User: The target is a bacterial DUF1330 domain-containing protein.

Target sequence: MIKPAYWMARSQVINPAEYSEYVKRAGPASRDYGAEILSRGGRFEILEGTLQFQRFVLVKYPSFDAAMDFYHSQAYREAAAFRLSGAGINELVIVEGEDSG

Starting nanobody, numbered sequentially along the chain: EVKLVESGGGLVQPGGSLRLSCAASGFTFSDYFMGWYRQTPGKQRDLVADISTSGNVSYGDSVKGRFTISRDNTKNTVYLQMNSLKPEDTAVYYCARWDSEVGFQDDYWGQGTQVTVSS

Folding the sequences together gives this model.
Amino acid sequence: MIKPAYWMARSQVINPAEYSEYVKRAGPASRDYGAEILSRGGRFEILEGTLQFQRFVLVKYPSFDAAMDFYHSQAYREAAAFRLSGAGINELVIVEGEDSG
Amino acid sequence: EVKLVESGGGLVQPGGSLRLSCAASGFTFSDYFMGWYRQTPGKQRDLVADISTSGNVSYGDSVKGRFTISRDNTKNTVYLQMNSLKPEDTAVYYCARWDSEVGFQDDYWGQGTQVTVSS
């Protein structure tokens, strides 16, 4: 039985032009790995915690390995270079789901 | 049609204050994350401050403690209070609406307002 996995990120956009280059490339590339966007920069509320981010992302993948494969893919690395140049501050985790779909 | 119109820029001396305003129309203002960004010649736009739909704020490191972003959903307006201004704050200041699917696009920015800090 293969459990789904969830790509969960929170971010602050520092340089919008370069961050948009990251978004434009990362989104389409993720589709090759079965990505299903559940929330991407939508409405949110921070109810507890000390760090404040202004953008939250939740993407479902068909498996933990699929999400990890995307993260390590050349396509993602090329997209992420736009973000890692200092265009944004990201905290990103991949967690395995308990749901069966 | 989305329109964002900045105002309140000008010439001030170091240590002075300005308040920028951004009047928004053409969309349901209260549903959108808003931000202020600034640009100097030869450089790309960088974050100054942003504010979520629920009022959560964040700031670029160089302006923390000196600038305050706020919004008034009854007036469809976002504000930037700038205190203790420094020459390095000289820039064109842009108001922007974030788009969750494409990020920033050209028509989601205002035309900009010049802030010049010099003696």

All structures and binding outcomes here are computational estimates, not measurements.

The first round is Y59S in the binder's CDR2. What happens?

Expert: Y59 only grazes target Q12, yet replacing it with serine is expected to hurt. The variant has no reliable bound model, and such a faint contact does not explain the loss. The starting design stays as the parent sequence.

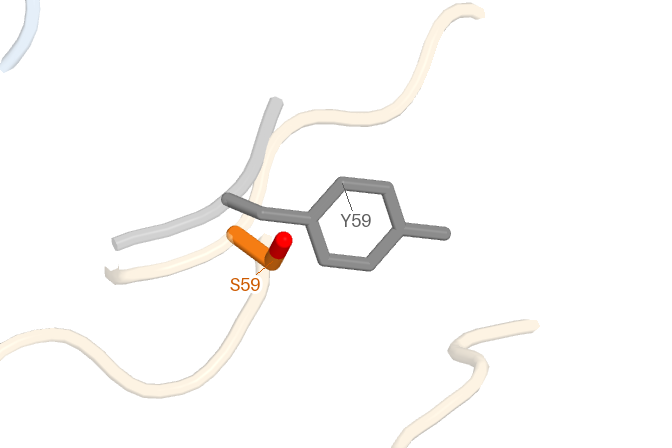
Close-up of Y59S, with the old side chain gray and the new one orange; target residues, blue in close-ups, are too distant to appear here. Dashes in these pictures mark polar contacts in a single prediction; a bond that most other predictions lack is treated as absent in the text.

User: What about D50G, S100A and F104P together?

Expert: Binder D50 hydrogen-bonds to target Q54, S100 has a backbone hydrogen bond with target R40, and F104 rests on target P16 with a backbone hydrogen bond to S20. Predicted binding is weaker, and the new contacts are uncertain. Losing the aspartate's bond or constraining CDR3 with proline could matter, but the effects cannot be separated.

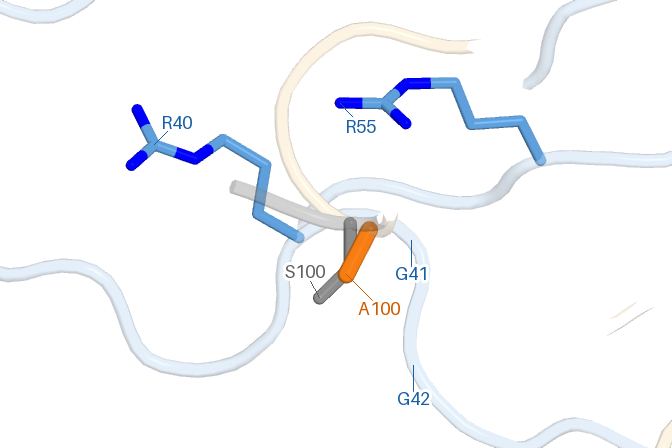
Close-up of S100A with target R40, G41, G42 and R55.

User: How does E101P fare?

Expert: E101, in CDR3, lightly brushes target V23 and R40. The mutation is a predicted loss, with no dependable placement on the target. Since there is little contact to lose, proline may be restricting the shape of the loop.

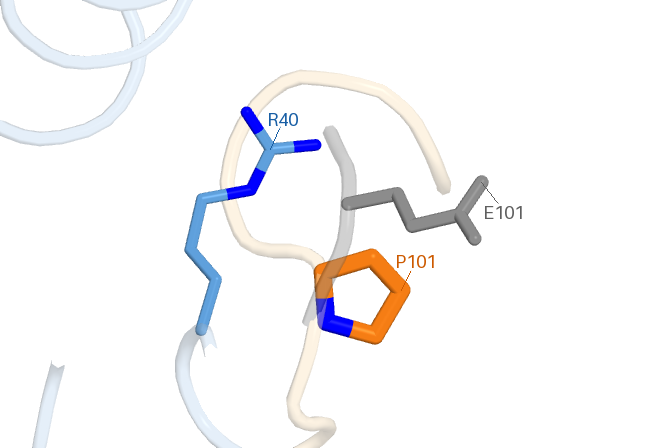
Close-up of E101P with target R40.

User: And S54G, E101Y and F104Y?

Expert: S54 in CDR2 hydrogen-bonds to target E45, while E101 skims target V23 and R40, and F104 meets target P16 and S20. The predicted effect is negative. No trustworthy complex emerges; glycine removes a hydroxyl that may serve the E45 bond, but either tyrosine could also be responsible.

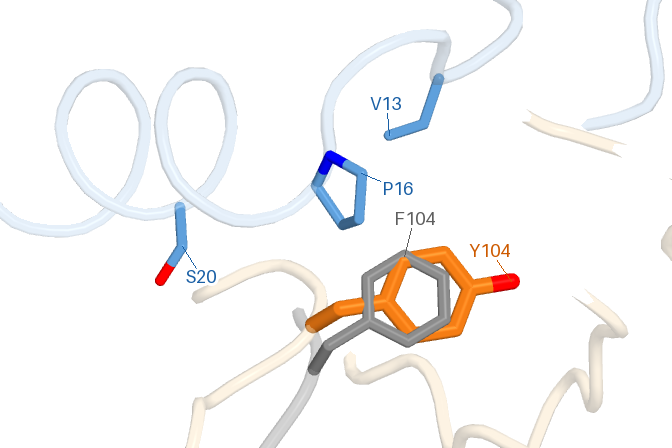
Close-up of F104Y with target V13, P16 and S20.

User: What does Y59G do?

Expert: It removes the whole side chain from the binder residue grazing target Q12. This is expected to hurt, and the bound arrangement is unresolved. With both serine and glycine worse, the tyrosine ring may support the nanobody's own structure around CDR2.

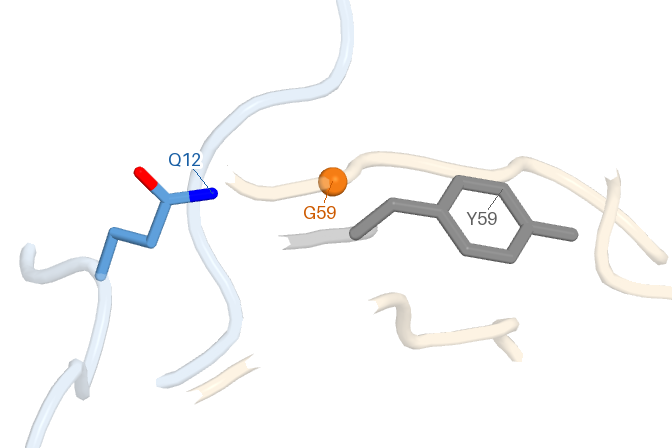
Close-up of Y59G with target Q12.

User: What about F104E alone?

Expert: Binder F104 lies against target P16 and shares a backbone hydrogen bond with S20. Glutamate gives a predicted loss and no convincing bound structure. A charged carboxylate is probably a poor substitute for an aromatic ring beside the nonpolar face of that proline, which sits in a target helix.

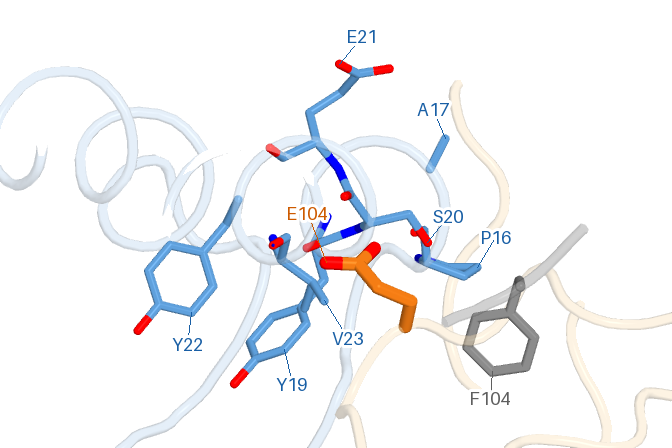
Close-up of F104E, laid onto the parent sequence's pose, with target residues including P16, Y19, S20 and V23.

User: How does F33Y compare?

Expert: F33, in CDR1, sits against target F44 and Q54. Predicted binding is weaker with tyrosine, whose contacts cannot be assigned. The only addition is a hydroxyl, so the site may lack room or a bonding partner for a polar tip.

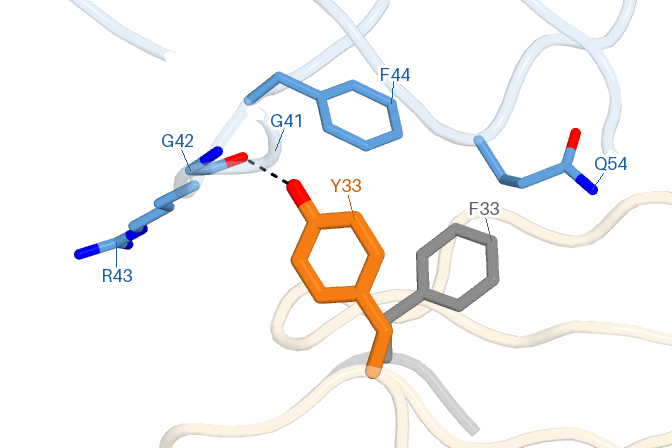
Close-up of F33Y with target G41, G42, R43, F44 and Q54.

User: And S58K?

Expert: S58 in CDR2 nestles against target Q54. The predicted effect is negative, and the variant cannot be placed reliably. A long, positive side chain may fit poorly where a small serine approaches the target closely.

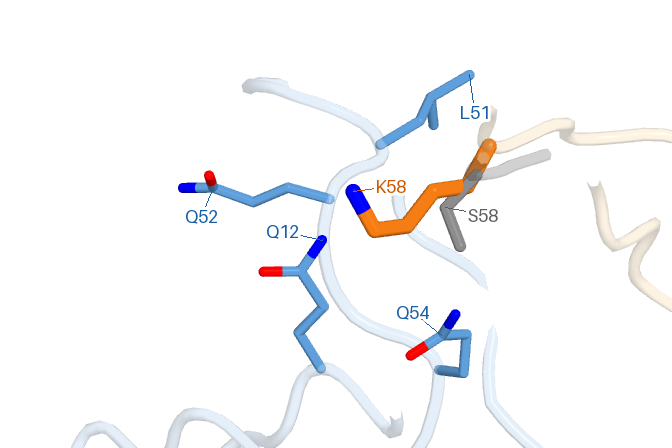
Close-up of S58K with target Q12, L51, Q52 and Q54.

User: What happens with F33V?

Expert: The binder ring touching target F44 and Q54 becomes a short, branched side chain. That is expected to hurt. There is no firm model of the new contacts, but valine may be too short to reach this surface, so being nonpolar seems insufficient.

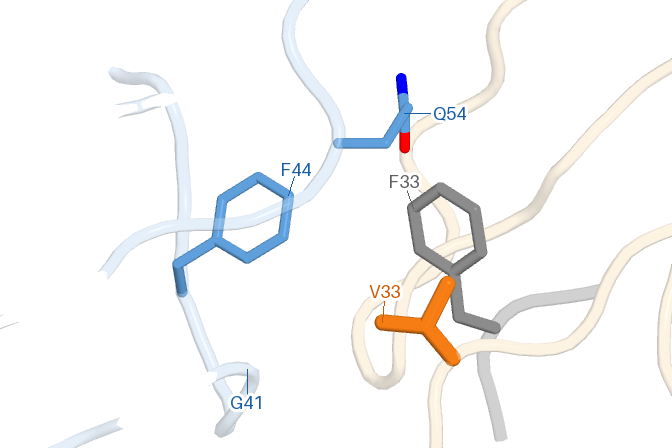
Close-up of F33V with target G41, F44 and Q54.

User: How about W98N?

Expert: W98 in CDR3 spans target V13, Y19 and R55. Asparagine brings a predicted loss and leaves the binding geometry uncertain. A small amide probably cannot replace the broad indole surface that covers a valine, an aromatic ring and an arginine together.

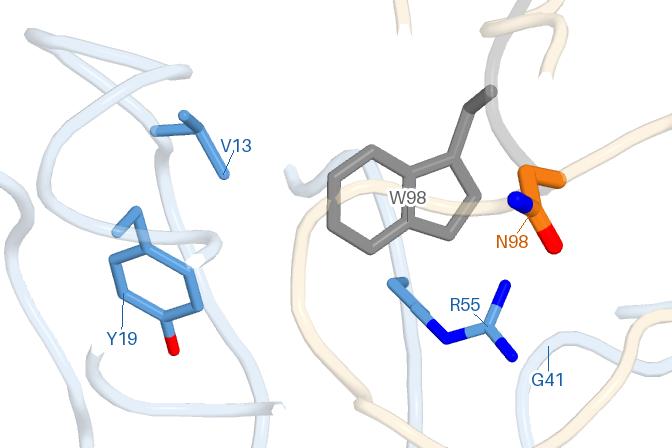
Close-up of W98N with target V13, Y19, G41 and R55.

User: What does S58R give?

Expert: This again replaces the binder serine beside target Q54. Predicted binding is weaker, with no credible complex to inspect. Lysine and arginine now agree, suggesting that length, positive charge or both are unwelcome here.

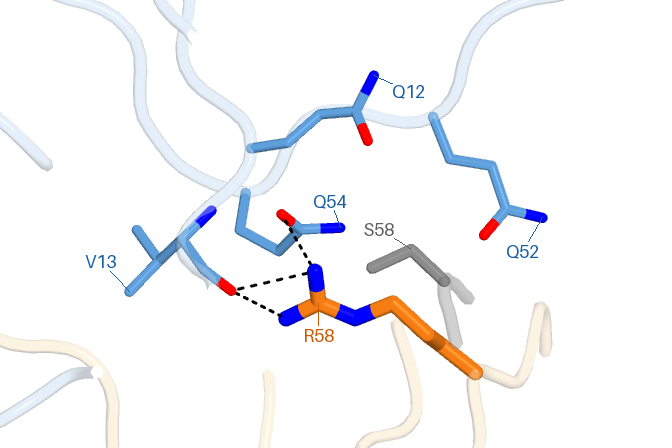
Close-up of S58R with target Q12, V13, Q52 and Q54.

User: And N56V?

Expert: N56 in CDR2 has a backbone hydrogen bond with target Q54. The mutation is expected to hurt, and its contacts are unresolved. Valine lacks the amide and prefers different backbone shapes, either of which could disturb that bond. The parent sequence is still the starting design.

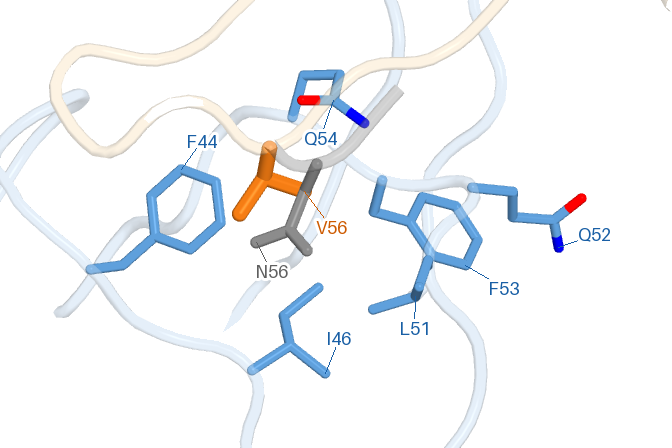
Close-up of N56V with target residues including F44, I46, Q52 and Q54.

User: This round combines F33W, Q105L and D107F. What is the result?

Expert: Binder F33 touches target F44 and Q54, whereas Q105 and D107 in CDR3 have no consistent target partners. The combination is a predicted gain and becomes the parent sequence.

W33 keeps the same partners, L105 lies against target V13, Y19, V23 and R55, and F107 covers target P16. Binder W98 also reaches target Q54. Meanwhile, binder S52 leaves target F44, F104 leaves target P16, and S100 loses its backbone bond with target R40. Replacing idle polar side chains with nonpolar ones that cover the target plausibly explains the gain, though no single mutation can be credited.

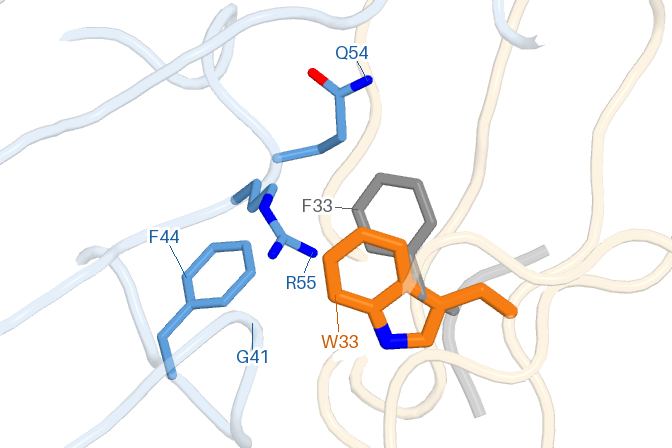
Close-up of F33W with target G41, F44, Q54 and R55.

User: What about S58R, S100F and G103P on that parent sequence?

Expert: Binder S58 now touches target Q52 and hydrogen-bonds to Q54, S100 bonds to the backbone of target G41, and G103 skims target V23 and R40. The predicted loss is large, with no reliable bound model, so none of these is kept. S58R is already unfavorable alone in the starting design; losing the S100 hydroxyl and stiffening CDR3 may add to the cost.

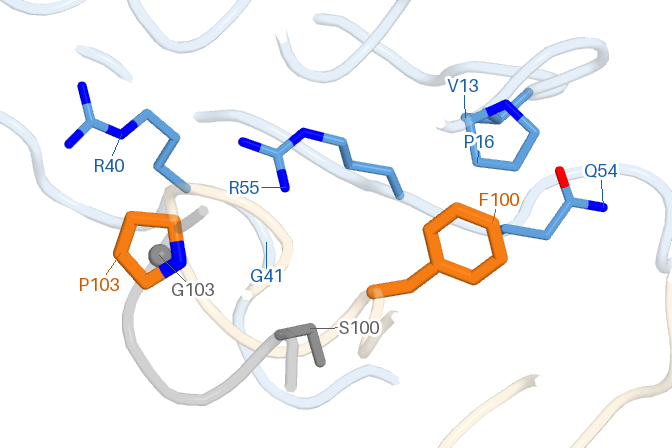
Close-up of S100F and G103P with target V13, P16, R40, G41, Q54 and R55.

User: How does V102W fare?

Expert: V102 in CDR3 makes no lasting contact with the target. Predicted binding is about the same, and the parent sequence keeps valine. Tryptophan only brushes target R31 and R40, so its extra surface probably goes mostly unused.

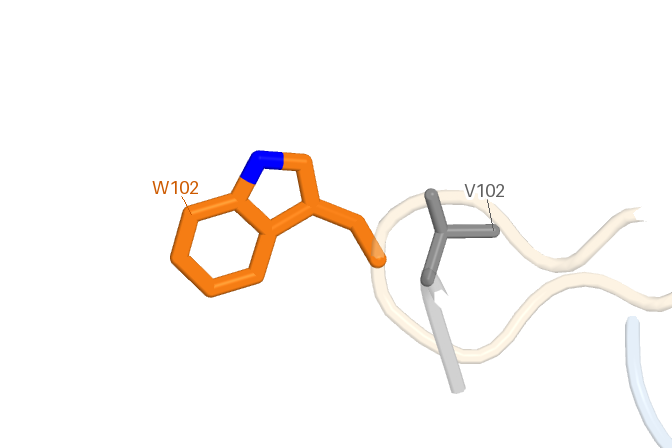
Close-up of V102W, with the old binder laid onto the new pose and no target residue near enough to draw.

User: And G103D?

Expert: G103 in CDR3 sits at the fringe of target V23 and R40. Aspartate is expected to help, and it joins the parent sequence. D103 forms a salt bridge with target R40, and binder S58 gains a hydrogen bond to target Q12. The likely benefit is a negative charge beside an arginine where glycine offers no side chain.

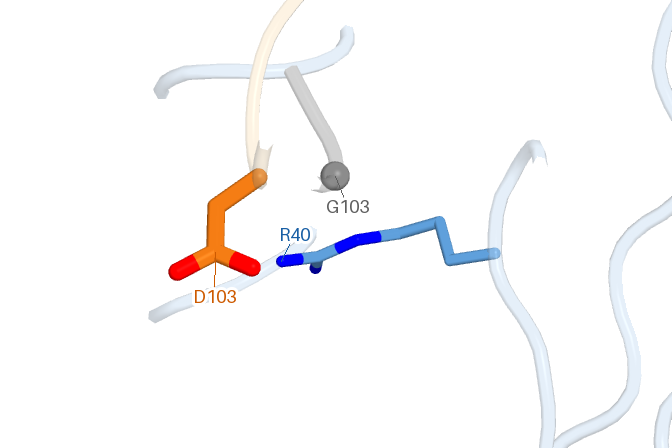
Close-up of G103D with target R40.

User: What does W33M do?

Expert: Binder W33 rests against target F44 and Q54. With methionine, predicted binding is much stronger, and the mutation is carried forward.

M33 touches only target Q54. Elsewhere, binder Q44 gains a hydrogen bond to target E18, and binder D50 and L105 gain backbone hydrogen bonds with target Q54 and S20, respectively, although L105 leaves target V13. Methionine's own contacts do not explain the gain. A slim, flexible chain may let the whole interface settle, with more reach than valine and without tyrosine's hydroxyl or tryptophan's bulk.

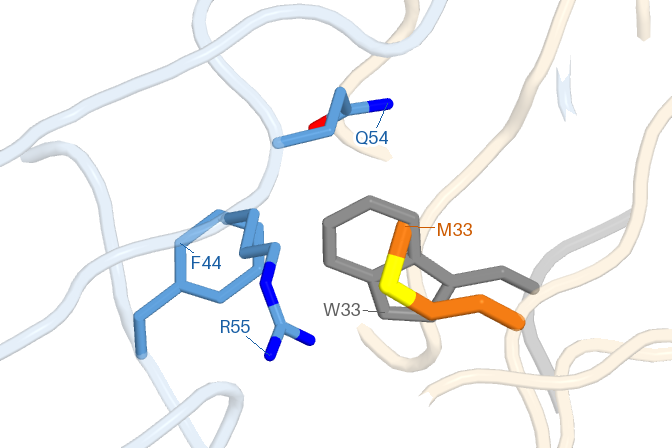
Close-up of W33M with target F44, Q54 and R55.

User: Which design ranks highest overall?

Expert: The one carrying F33M, G103D, Q105L and D107F relative to the start. Its predicted binding is far stronger than the starting design's, and its interface is modelled with confidence.

Final sequence: EVKLVESGGGLVQPGGSLRLSCAASGFTFSDYMMGWYRQTPGKQRDLVADISTSGNVSYGDSVKGRFTISRDNTKNTVYLQMNSLKPEDTAVYYCARWDSEVDFLDFYWGQGTQVTVSS

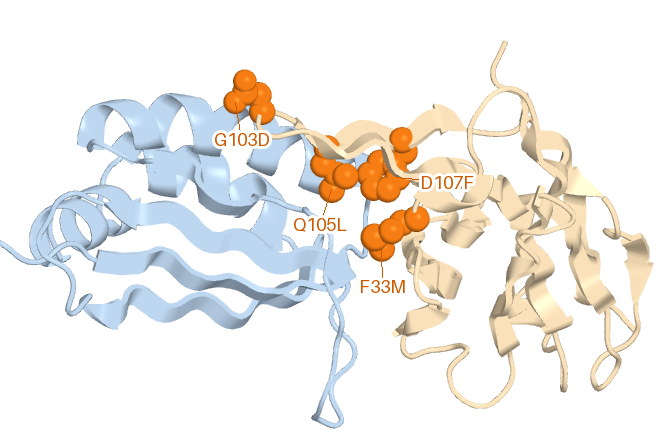
The whole final complex, with the target pale blue, the binder pale orange and the side chains that differ from the start as orange spheres.

User: What does this target want from a binder?

Expert: The predictions favor nonpolar cover for the target's surface from V13 to V23. In the final model, binder Y37, F107 and W109 surround target P16, W98 meets target V13, and L105 lies against target V23 and R55. Framework L47 adds a backbone-to-backbone hydrogen bond with target I14.

Around target Q54, they favor flexible methionine at binder position 33 and the compact polar residues D50, N56 and S58. Binder S54 and Q44 supply further hydrogen bonds, the former to target E45 and the latter to target N15 and E18. An acidic residue is favored at binder position 103, although its partner is uncertain: D103 pairs with target R40 when introduced and with R31 in the final model.

The predictions argue against long positive side chains at binder position 58, valine or tyrosine at 33, valine at 56 and proline at 101. They also disfavor trading the binder's aromatic Y59, W98 or F104 for the smaller or charged residues tried, even where, as with Y59, direct contact with the target is modest.